Mutations in a minibinder directed at a Chloroflexota Asp23/Gls24 family protein

The target was an Asp23/Gls24 family envelope stress response protein from Chloroflexota. Its site was a mostly helical surface bearing both nonpolar and charged side chains.

Target sequence: MTDPIRPPGKTTIAPEVLVTIVRLTVLSVPGVSRLATNPTEVERFFNKNTSEGIKVSVEGNVAYADVYVVLKPDLNVREVGHSIQAQVTRAISEMVGMEVGRVNVHVEDIDYVAQAEA

Starting sequence of the 83-residue binder: SMLTEVLAAMGRAVAMPPSMAEAKRAAFKEVKRKIKEFEKFIEENEGEFSEEELRRNKAQVSELKDLWEALAKRFGQADLINQ

Predicted starting complex, target first:
Amino acid sequence: MTDPIRPPGKTTIAPEVLVTIVRLTVLSVPGVSRLATNPTEVERFFNKNTSEGIKVSVEGNVAYADVYVVLKPDLNVREVGHSIQAQVTRAISEMVGMEVGRVNVHVEDIDYVAQAEA
Amino acid sequence: SMLTEVLAAMGRAVAMPPSMAEAKRAAFKEVKRKIKEFEKFIEENEGEFSEEELRRNKAQVSELKDLWEALAKRFGQADLINQ
């Protein structure tokens, strides 16, 4: 084990808090209908860094997130995806003080039943 | 949206420097107030939501409360939790 140059803070944030920040942020983005049901109940039971439609990993002081979403219809998918990436990055950085390495947005479906006027 | 407003207020409260202790405390109180406003809005407008929308909104308020408490503890505002 080498002697790493550690950032000034500690990386002792509870994984559930980080997941909660990501989930609420994604759901706040206009155009997001809901999170997709990508992880199984079994996978979530054994992995606390995973919730419905959210996977988070932490390496040192750097956070990585994969979010799986269902969008509202008649939207520019690329623009909504970039908005999700930007807002999640900002939320993690501001609320937790971690660097953000990558936020991947996976659009799983379009929800034609839950249409909303844009 | 009310969710967006609460998250923005939460970010401002957390970002406030420790040297501004009274303002930081006031910012955490303001977040708590906004969460209560969101909760009250849901209760006052239950009839206008579908069953799924209502469940989603109530879950969001619950998660916001949990997040606010976690951040309050982290940033020295734990005494506000039971007020």

All structures and outcomes were computed predictions, and nothing was measured in a laboratory.

In the starting model, Leu3 and Leu7 of binder helix 1 and Glu63 and Leu64 of helix 3 gathered around target Leu24. Binder Glu63 also formed a salt bridge with target Arg23, and binder Thr4 made a hydrogen bond to the backbone of target Ser28. Further along helix 3, Leu67 lay against target Ile21 and Ala70 against target Val17. Every mutation was made in the binder, and each mutant was compared with its parent, the best design up to that point.

(1) With methionine in place of Leu3 and lysine in place of Leu7, the modelled interface deteriorated sharply. Both helix 1 leucines had rested on target Leu24, and Leu3 had also reached target Leu27 and Ser28. The mutant could not be placed reliably on the target. A charged amine was probably unwelcome on this nonpolar patch, but its effect could not be separated from that of the more flexible methionine.

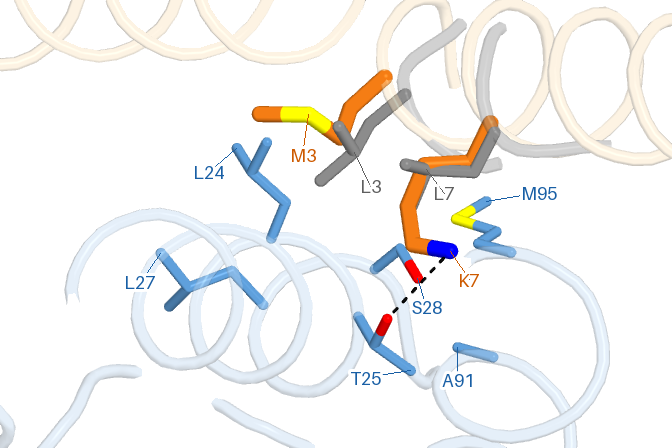
Methionine in place of Leu3 and lysine in place of Leu7, with old side chains gray, new ones orange, and target residues including Leu24, Leu27 and Ser28 blue. These views use one predicted model apiece and draw its polar contacts as dashes; the text goes by what most predictions agree on, which may be fewer bonds.

(2) Histidine in place of Leu3, together with valine in place of Ala70, caused a large deterioration of the modelled interface. In the parent, Leu3 had covered target Leu24, Leu27 and Ser28, while Ala70 had met target Val17. No dependable arrangement emerged for the mutant. The polar imidazole may have suited the target leucines poorly, or valine may have been too bulky where a methyl group had fitted.

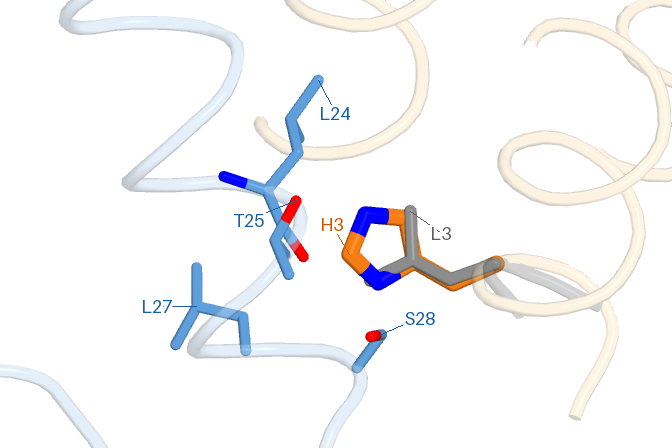
Histidine in place of Leu3, superimposed on the parent's pose, with target Leu24, Thr25, Leu27 and Ser28.

(3) When glutamate stood in place of Leu7, the modelled interface deteriorated severely. Leucine had supplied a hydrocarbon contact with target Leu24, and this mutation alone left the binder's position uncertain. The likely cause was the cost of stripping water from a carboxylate beside a side chain that could offer it neither a countercharge nor a hydrogen bond.

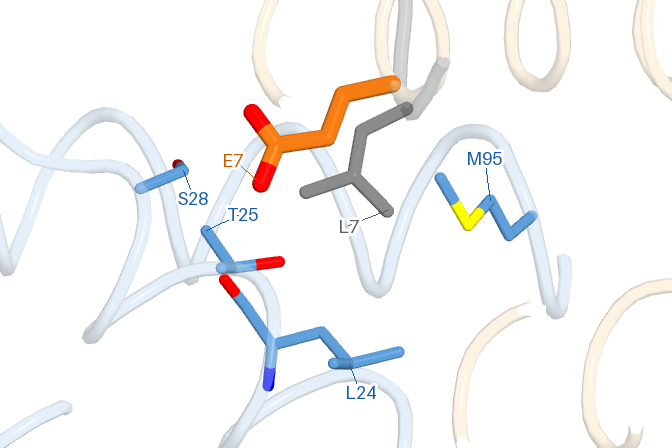
Glutamate in place of Leu7, overlaid on the parent's pose, with target Leu24, Thr25, Ser28 and Met95.

(4) Valine in place of Leu64 made the modelled interface deteriorate. Leucine had reached from helix 3 to pack against target Leu24, whereas valine, one carbon shorter, only grazed it. The hydrogen bond from binder Thr4 to the backbone of target Ser28 also disappeared. Nonpolar character was apparently insufficient here without leucine's shape.

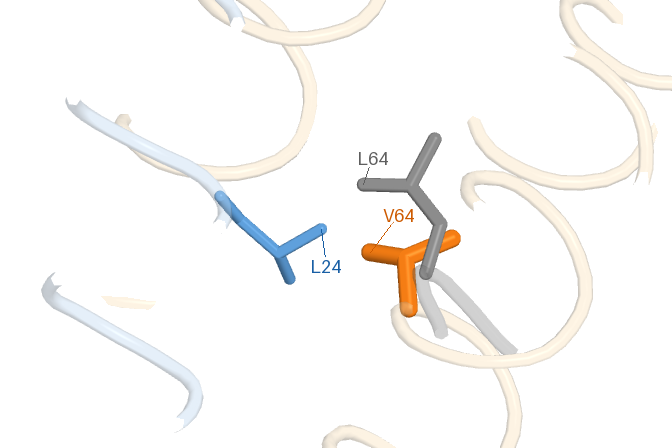
Valine in place of Leu64, beside target Leu24.

(5) The mutant with isoleucine in place of Leu64 showed a deterioration of the modelled interface. Isoleucine kept the contact with target Leu24, and binder Arg74 gained a hydrogen bond to the backbone of target Thr12, so the contacts did not explain the result. Like valine, isoleucine branches at the beta carbon, which may have suited this helical position less well.

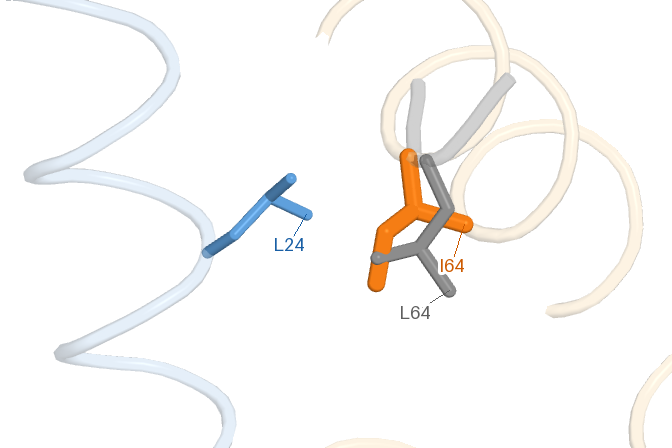
Isoleucine in place of Leu64, beside target Leu24.

(6) With leucine in place of Arg74, the modelled interface improved. The helix 3 arginine had only brushed target Ile13 and Val96, while leucine settled against Thr11 and Ile13 in a target loop. A compact hydrocarbon side chain probably matched the isoleucine and the threonine methyl group better than a long, charged one. This mutant became the parent.

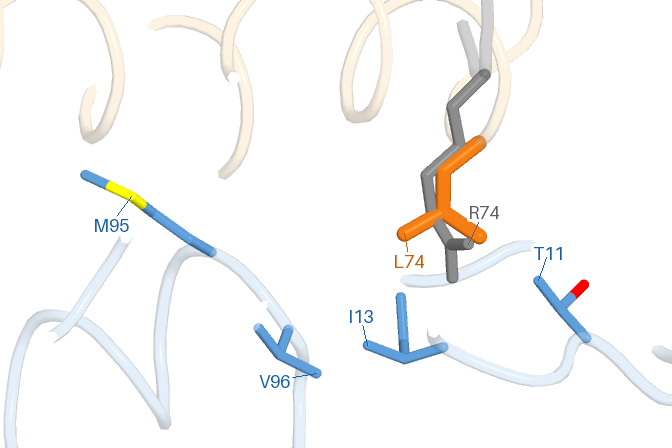
Leucine in place of Arg74, with target Thr11, Ile13, Met95 and Val96.

(7) Arginine in place of Leu7 was combined with aspartate in place of Leu74, and the modelled interface deteriorated greatly. Binder Leu7 had contacted target Leu24, and binder Leu74 had contacted target Thr11 and Ile13. With charges at both positions, no trustworthy complex was predicted. Either could have been responsible, although the result agreed with the other mutants that carried a charge at binder position 7.

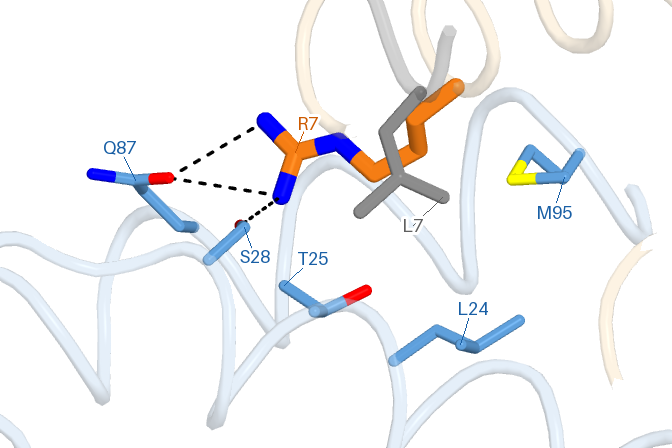
Arginine in place of Leu7, with target Leu24, Thr25, Ser28, Gln87 and Met95.

(8) Isoleucine in place of Leu64, now in the parent carrying Leu74, led to a steep deterioration of the modelled interface. Contact with target Leu24 again persisted, and binder Leu67 even gained packing against target Thr20 and Leu24. These contacts offered no explanation, but a loss in two backgrounds strengthened the inference that beta branching was disfavored at binder position 64.

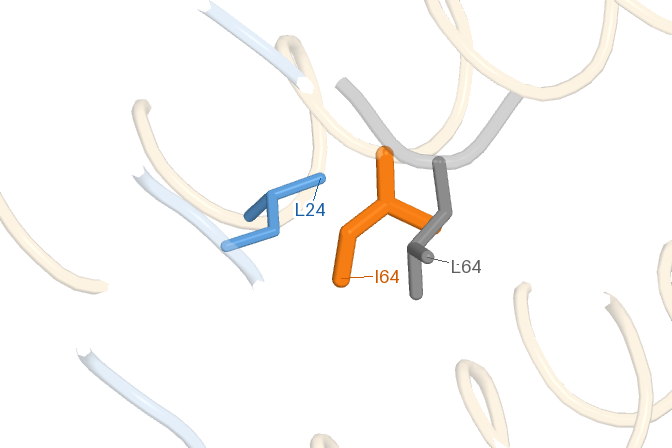
Isoleucine in place of Leu64, shown with target Leu24.

(9) With isoleucine in place of Leu3, the modelled interface deteriorated markedly. Leucine had spanned target Leu24, Leu27 and Ser28, but its isomer kept only a glancing contact with Leu24. Since size and hydrophobicity were nearly unchanged, the loss pointed to shape: moving the branch toward the backbone probably withdrew the broad tip that had covered this patch.

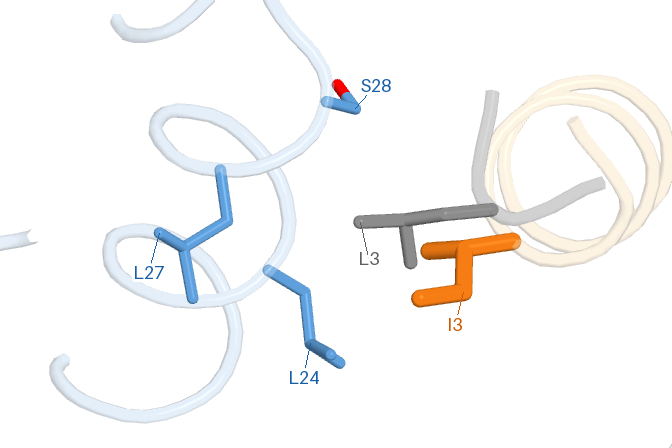
Isoleucine in place of Leu3, with target Leu24, Leu27 and Ser28.

(10) Phenylalanine was put in place of Leu7, and the modelled interface deteriorated. The ring retained leucine's contact with target Leu24 and extended to target Thr25 and Met95, while binder Leu67 picked up target Thr20. However, binder Leu3 lost its packing against target Leu24 and Ser28. The larger side chain seemed to have won its new contacts at the expense of a well-seated neighbor.

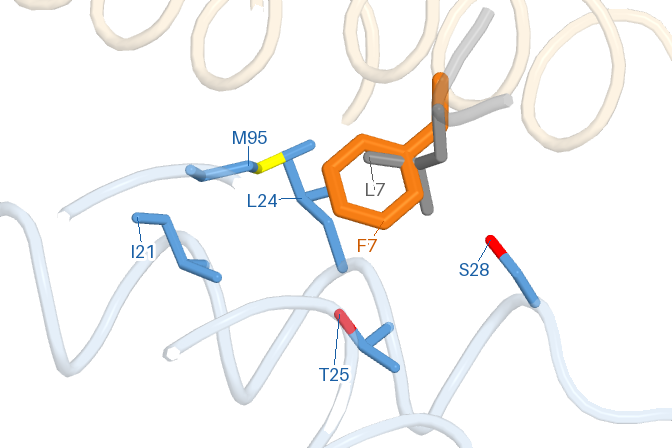
Phenylalanine in place of Leu7, with target Ile21, Leu24, Thr25, Ser28 and Met95.

(11) Tyrosine in place of Met10 and lysine in place of Gly11 together made the modelled interface deteriorate sharply. On helix 1, Met10 had skimmed target Met95, and Gly11 had skimmed target Glu94 and Met95. Tyrosine packed against that methionine, but lysine brought a positive charge near target Arg90, and binder Leu74 lost its packing with target Ile13. Charge repulsion, displacement by the bulky ring, or both could have accounted for the loss.

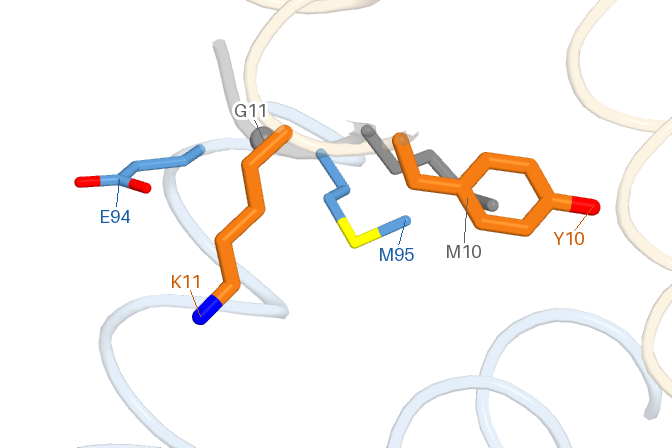
Tyrosine in place of Met10 and lysine in place of Gly11, with target Glu94 and Met95.

(12) In the mutant with aspartate in place of Glu63 and arginine in place of Leu67, the modelled interface deteriorated severely. Glutamate had lain along target Arg23 and Leu24 and paired with the arginine's charge, while Leu67 had covered target Ile21. The mutant's placement was too uncertain to assign contacts. Aspartate may have been too short, and arginine may have brought charge onto a nonpolar surface, but neither was tested alone.

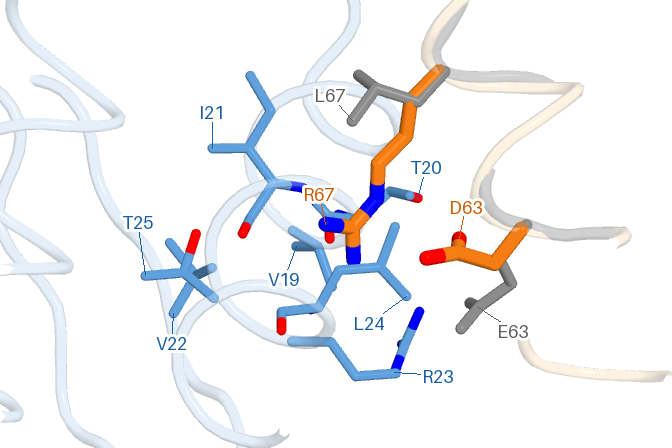
Aspartate in place of Glu63 and arginine in place of Leu67, superimposed on the parent's pose, with target residues including Thr20, Ile21, Arg23 and Leu24.

(13) Leucine in place of Val14 produced a large deterioration of the modelled interface. Both side chains reached from helix 1 to target Met95, so the local contact did not reveal the cause. Elsewhere, binder Glu63 ceased to pack against target Arg23. The extra bulk may have propped up helix 1 and shifted the binder enough to disturb helix 3.

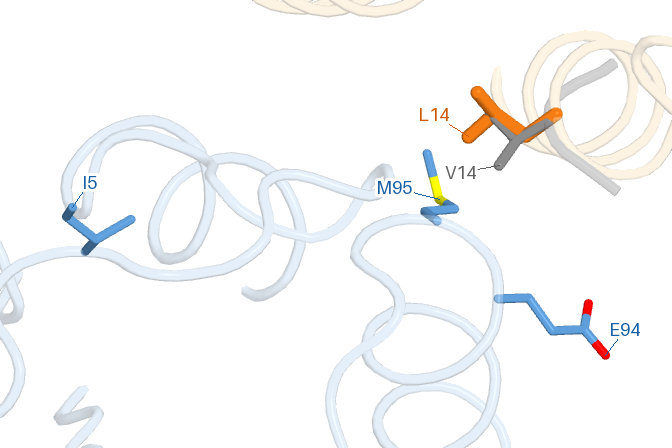
Leucine in place of Val14, with target Ile5, Glu94 and Met95.

(14) With arginine in place of both Gly11 and Ala15, the modelled interface improved. Glycine had made only marginal contact with target Glu94 and Met95, and alanine had made none consistently. Both arginines formed salt bridges with target Glu94, binder Arg15 also packed against that glutamate, and binder Arg11 lay on target Met95. These gains presumably outweighed the closeness of Arg11 to the like charge of target Arg90. Both mutations passed into the new parent.

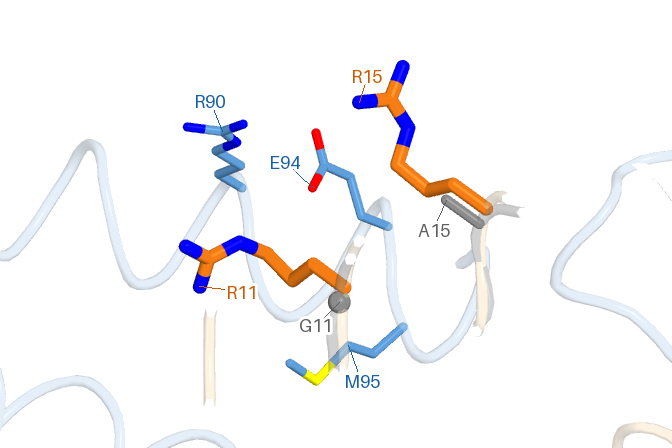
Arginine in place of Gly11 and of Ala15, with target Arg90, Glu94 and Met95.

(15) When phenylalanine stood in place of Leu67, the modelled interface deteriorated greatly. The helix 3 leucine had fitted against target Ile21, whereas the mutant had no reliably predicted position. Because the side chain remained nonpolar, the size and rigidity of the ring were the more plausible cause.

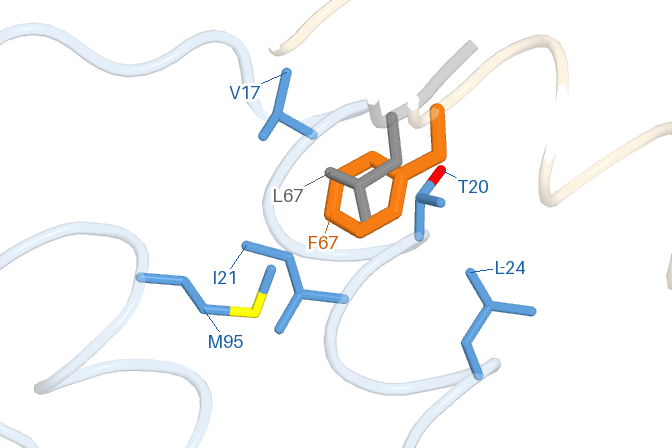
Phenylalanine in place of Leu67, with target Val17, Thr20, Ile21, Leu24 and Met95.

(16) Glutamate in place of Arg11 left the modelled interface essentially unchanged. Arginine had paired with target Glu94 while lying near target Arg90. Glutamate did the reverse, and its packing moved from target Met95 to Glu94. Each charge thus met one attractive and one repulsive neighbor, which probably explained the even exchange. The parent kept Arg11.

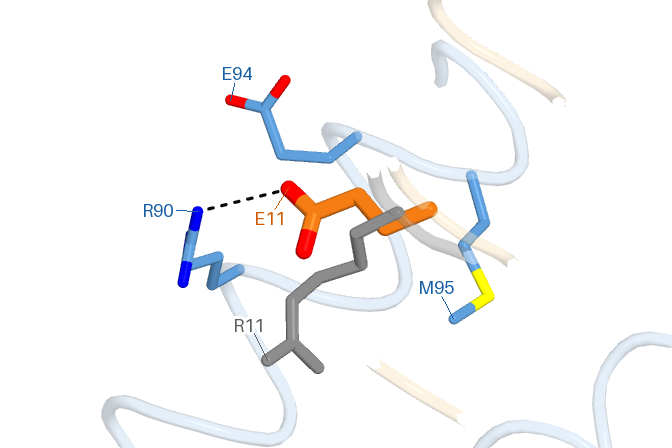
Glutamate in place of Arg11, with target Arg90, Glu94 and Met95.

(17) With serine in place of Arg15, the modelled interface held about steady. The salt bridge and packing with target Glu94 gave way to a faint contact, so that ion pair appeared dispensable, as solvent-exposed ones often are. This suggested that binder Arg11 had supplied much of the gain in mutant 14, although it was never tested alongside the original Ala15. Arg15 was retained.

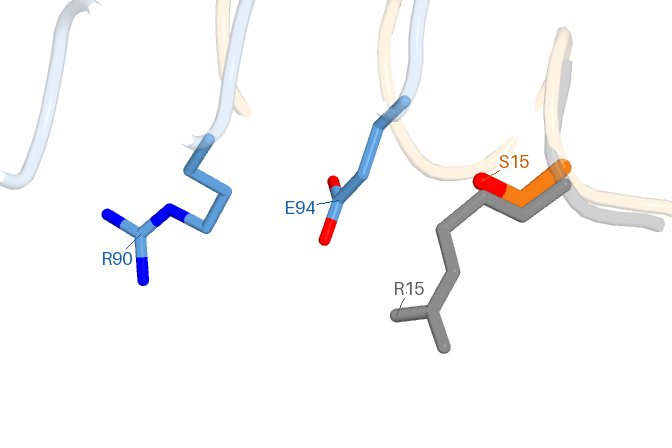
Serine in place of Arg15, with target Arg90 and Glu94.

(18) Alanine in place of Val14 improved the modelled interface. Alanine preserved valine's contact with target Met95, while binder Arg11 gained packing against target Arg90 and Ala91, and binder Leu71 reached target Met95. The smaller side chain probably let the helices approach the target more closely, a reading consistent with the loss seen with leucine. Alanine's strong preference for helices may also have helped. The mutation was kept.

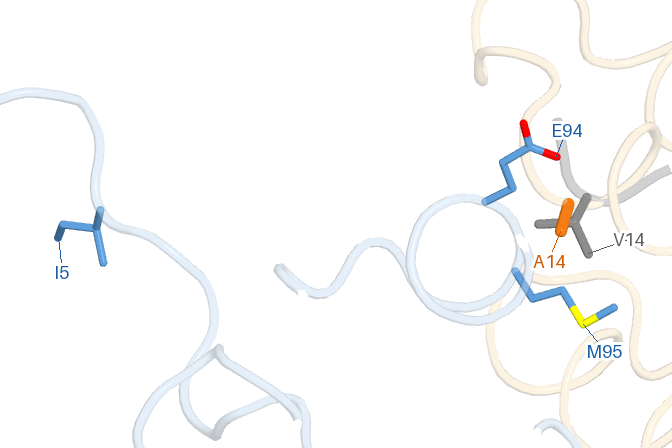
Alanine in place of Val14, with target Ile5, Glu94 and Met95.

Mutant 18 was the best design overall. It carried arginine in place of Gly11, alanine in place of Val14, arginine in place of Ala15 and leucine in place of Arg74. Its modelled interface was greatly improved over that of the starting design and was predicted with confidence.

Final binder sequence: SMLTEVLAAMRRAARMPPSMAEAKRAAFKEVKRKIKEFEKFIEENEGEFSEEELRRNKAQVSELKDLWEALAKLFGQADLINQ

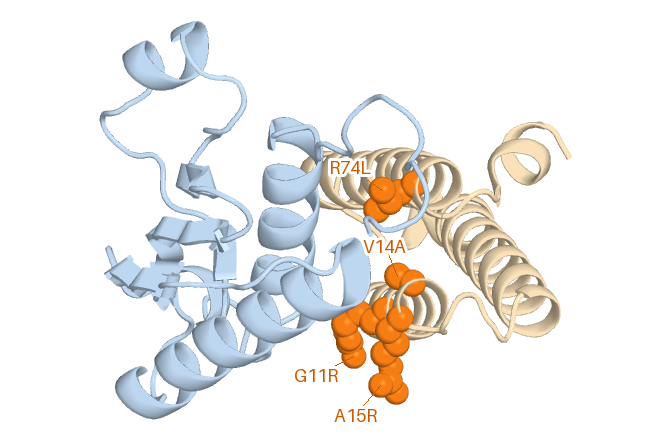
The whole final complex, with the target pale blue, the binder pale orange, and the side chains that differ from the start as orange spheres.

The predictions favored a binder that met the target's nonpolar surface with closely fitted leucines: at binder positions 3, 7 and 64 around target Leu24, at 67 against target Ile21, and at 74 against target Ile13. They disfavored beta branching at binder positions 3 and 64, phenylalanine at 7 and 67, and charge at 7. Several disfavored mutants gained contacts, so added contact alone was a poor guide. Binder Glu63, paired with target Arg23, and binder Ala70, against target Val17, persisted in the best design, but each had been changed only alongside another residue, leaving its own requirements unresolved.

Around target Met95, which binder Met10 and Leu71 also contacted, the predictions favored a small residue at binder position 14, where alanine improved on valine and leucine fared far worse. Binder position 11 appeared to suit a long side chain able both to pack and to form a salt bridge with target Arg90 or Glu94, with arginine and glutamate serving about equally, while position 15 tolerated the loss of its charge. Overall, the models favored keeping the leucine core intact, avoiding bulk at binder position 14, and placing charges only where the target offered a partner.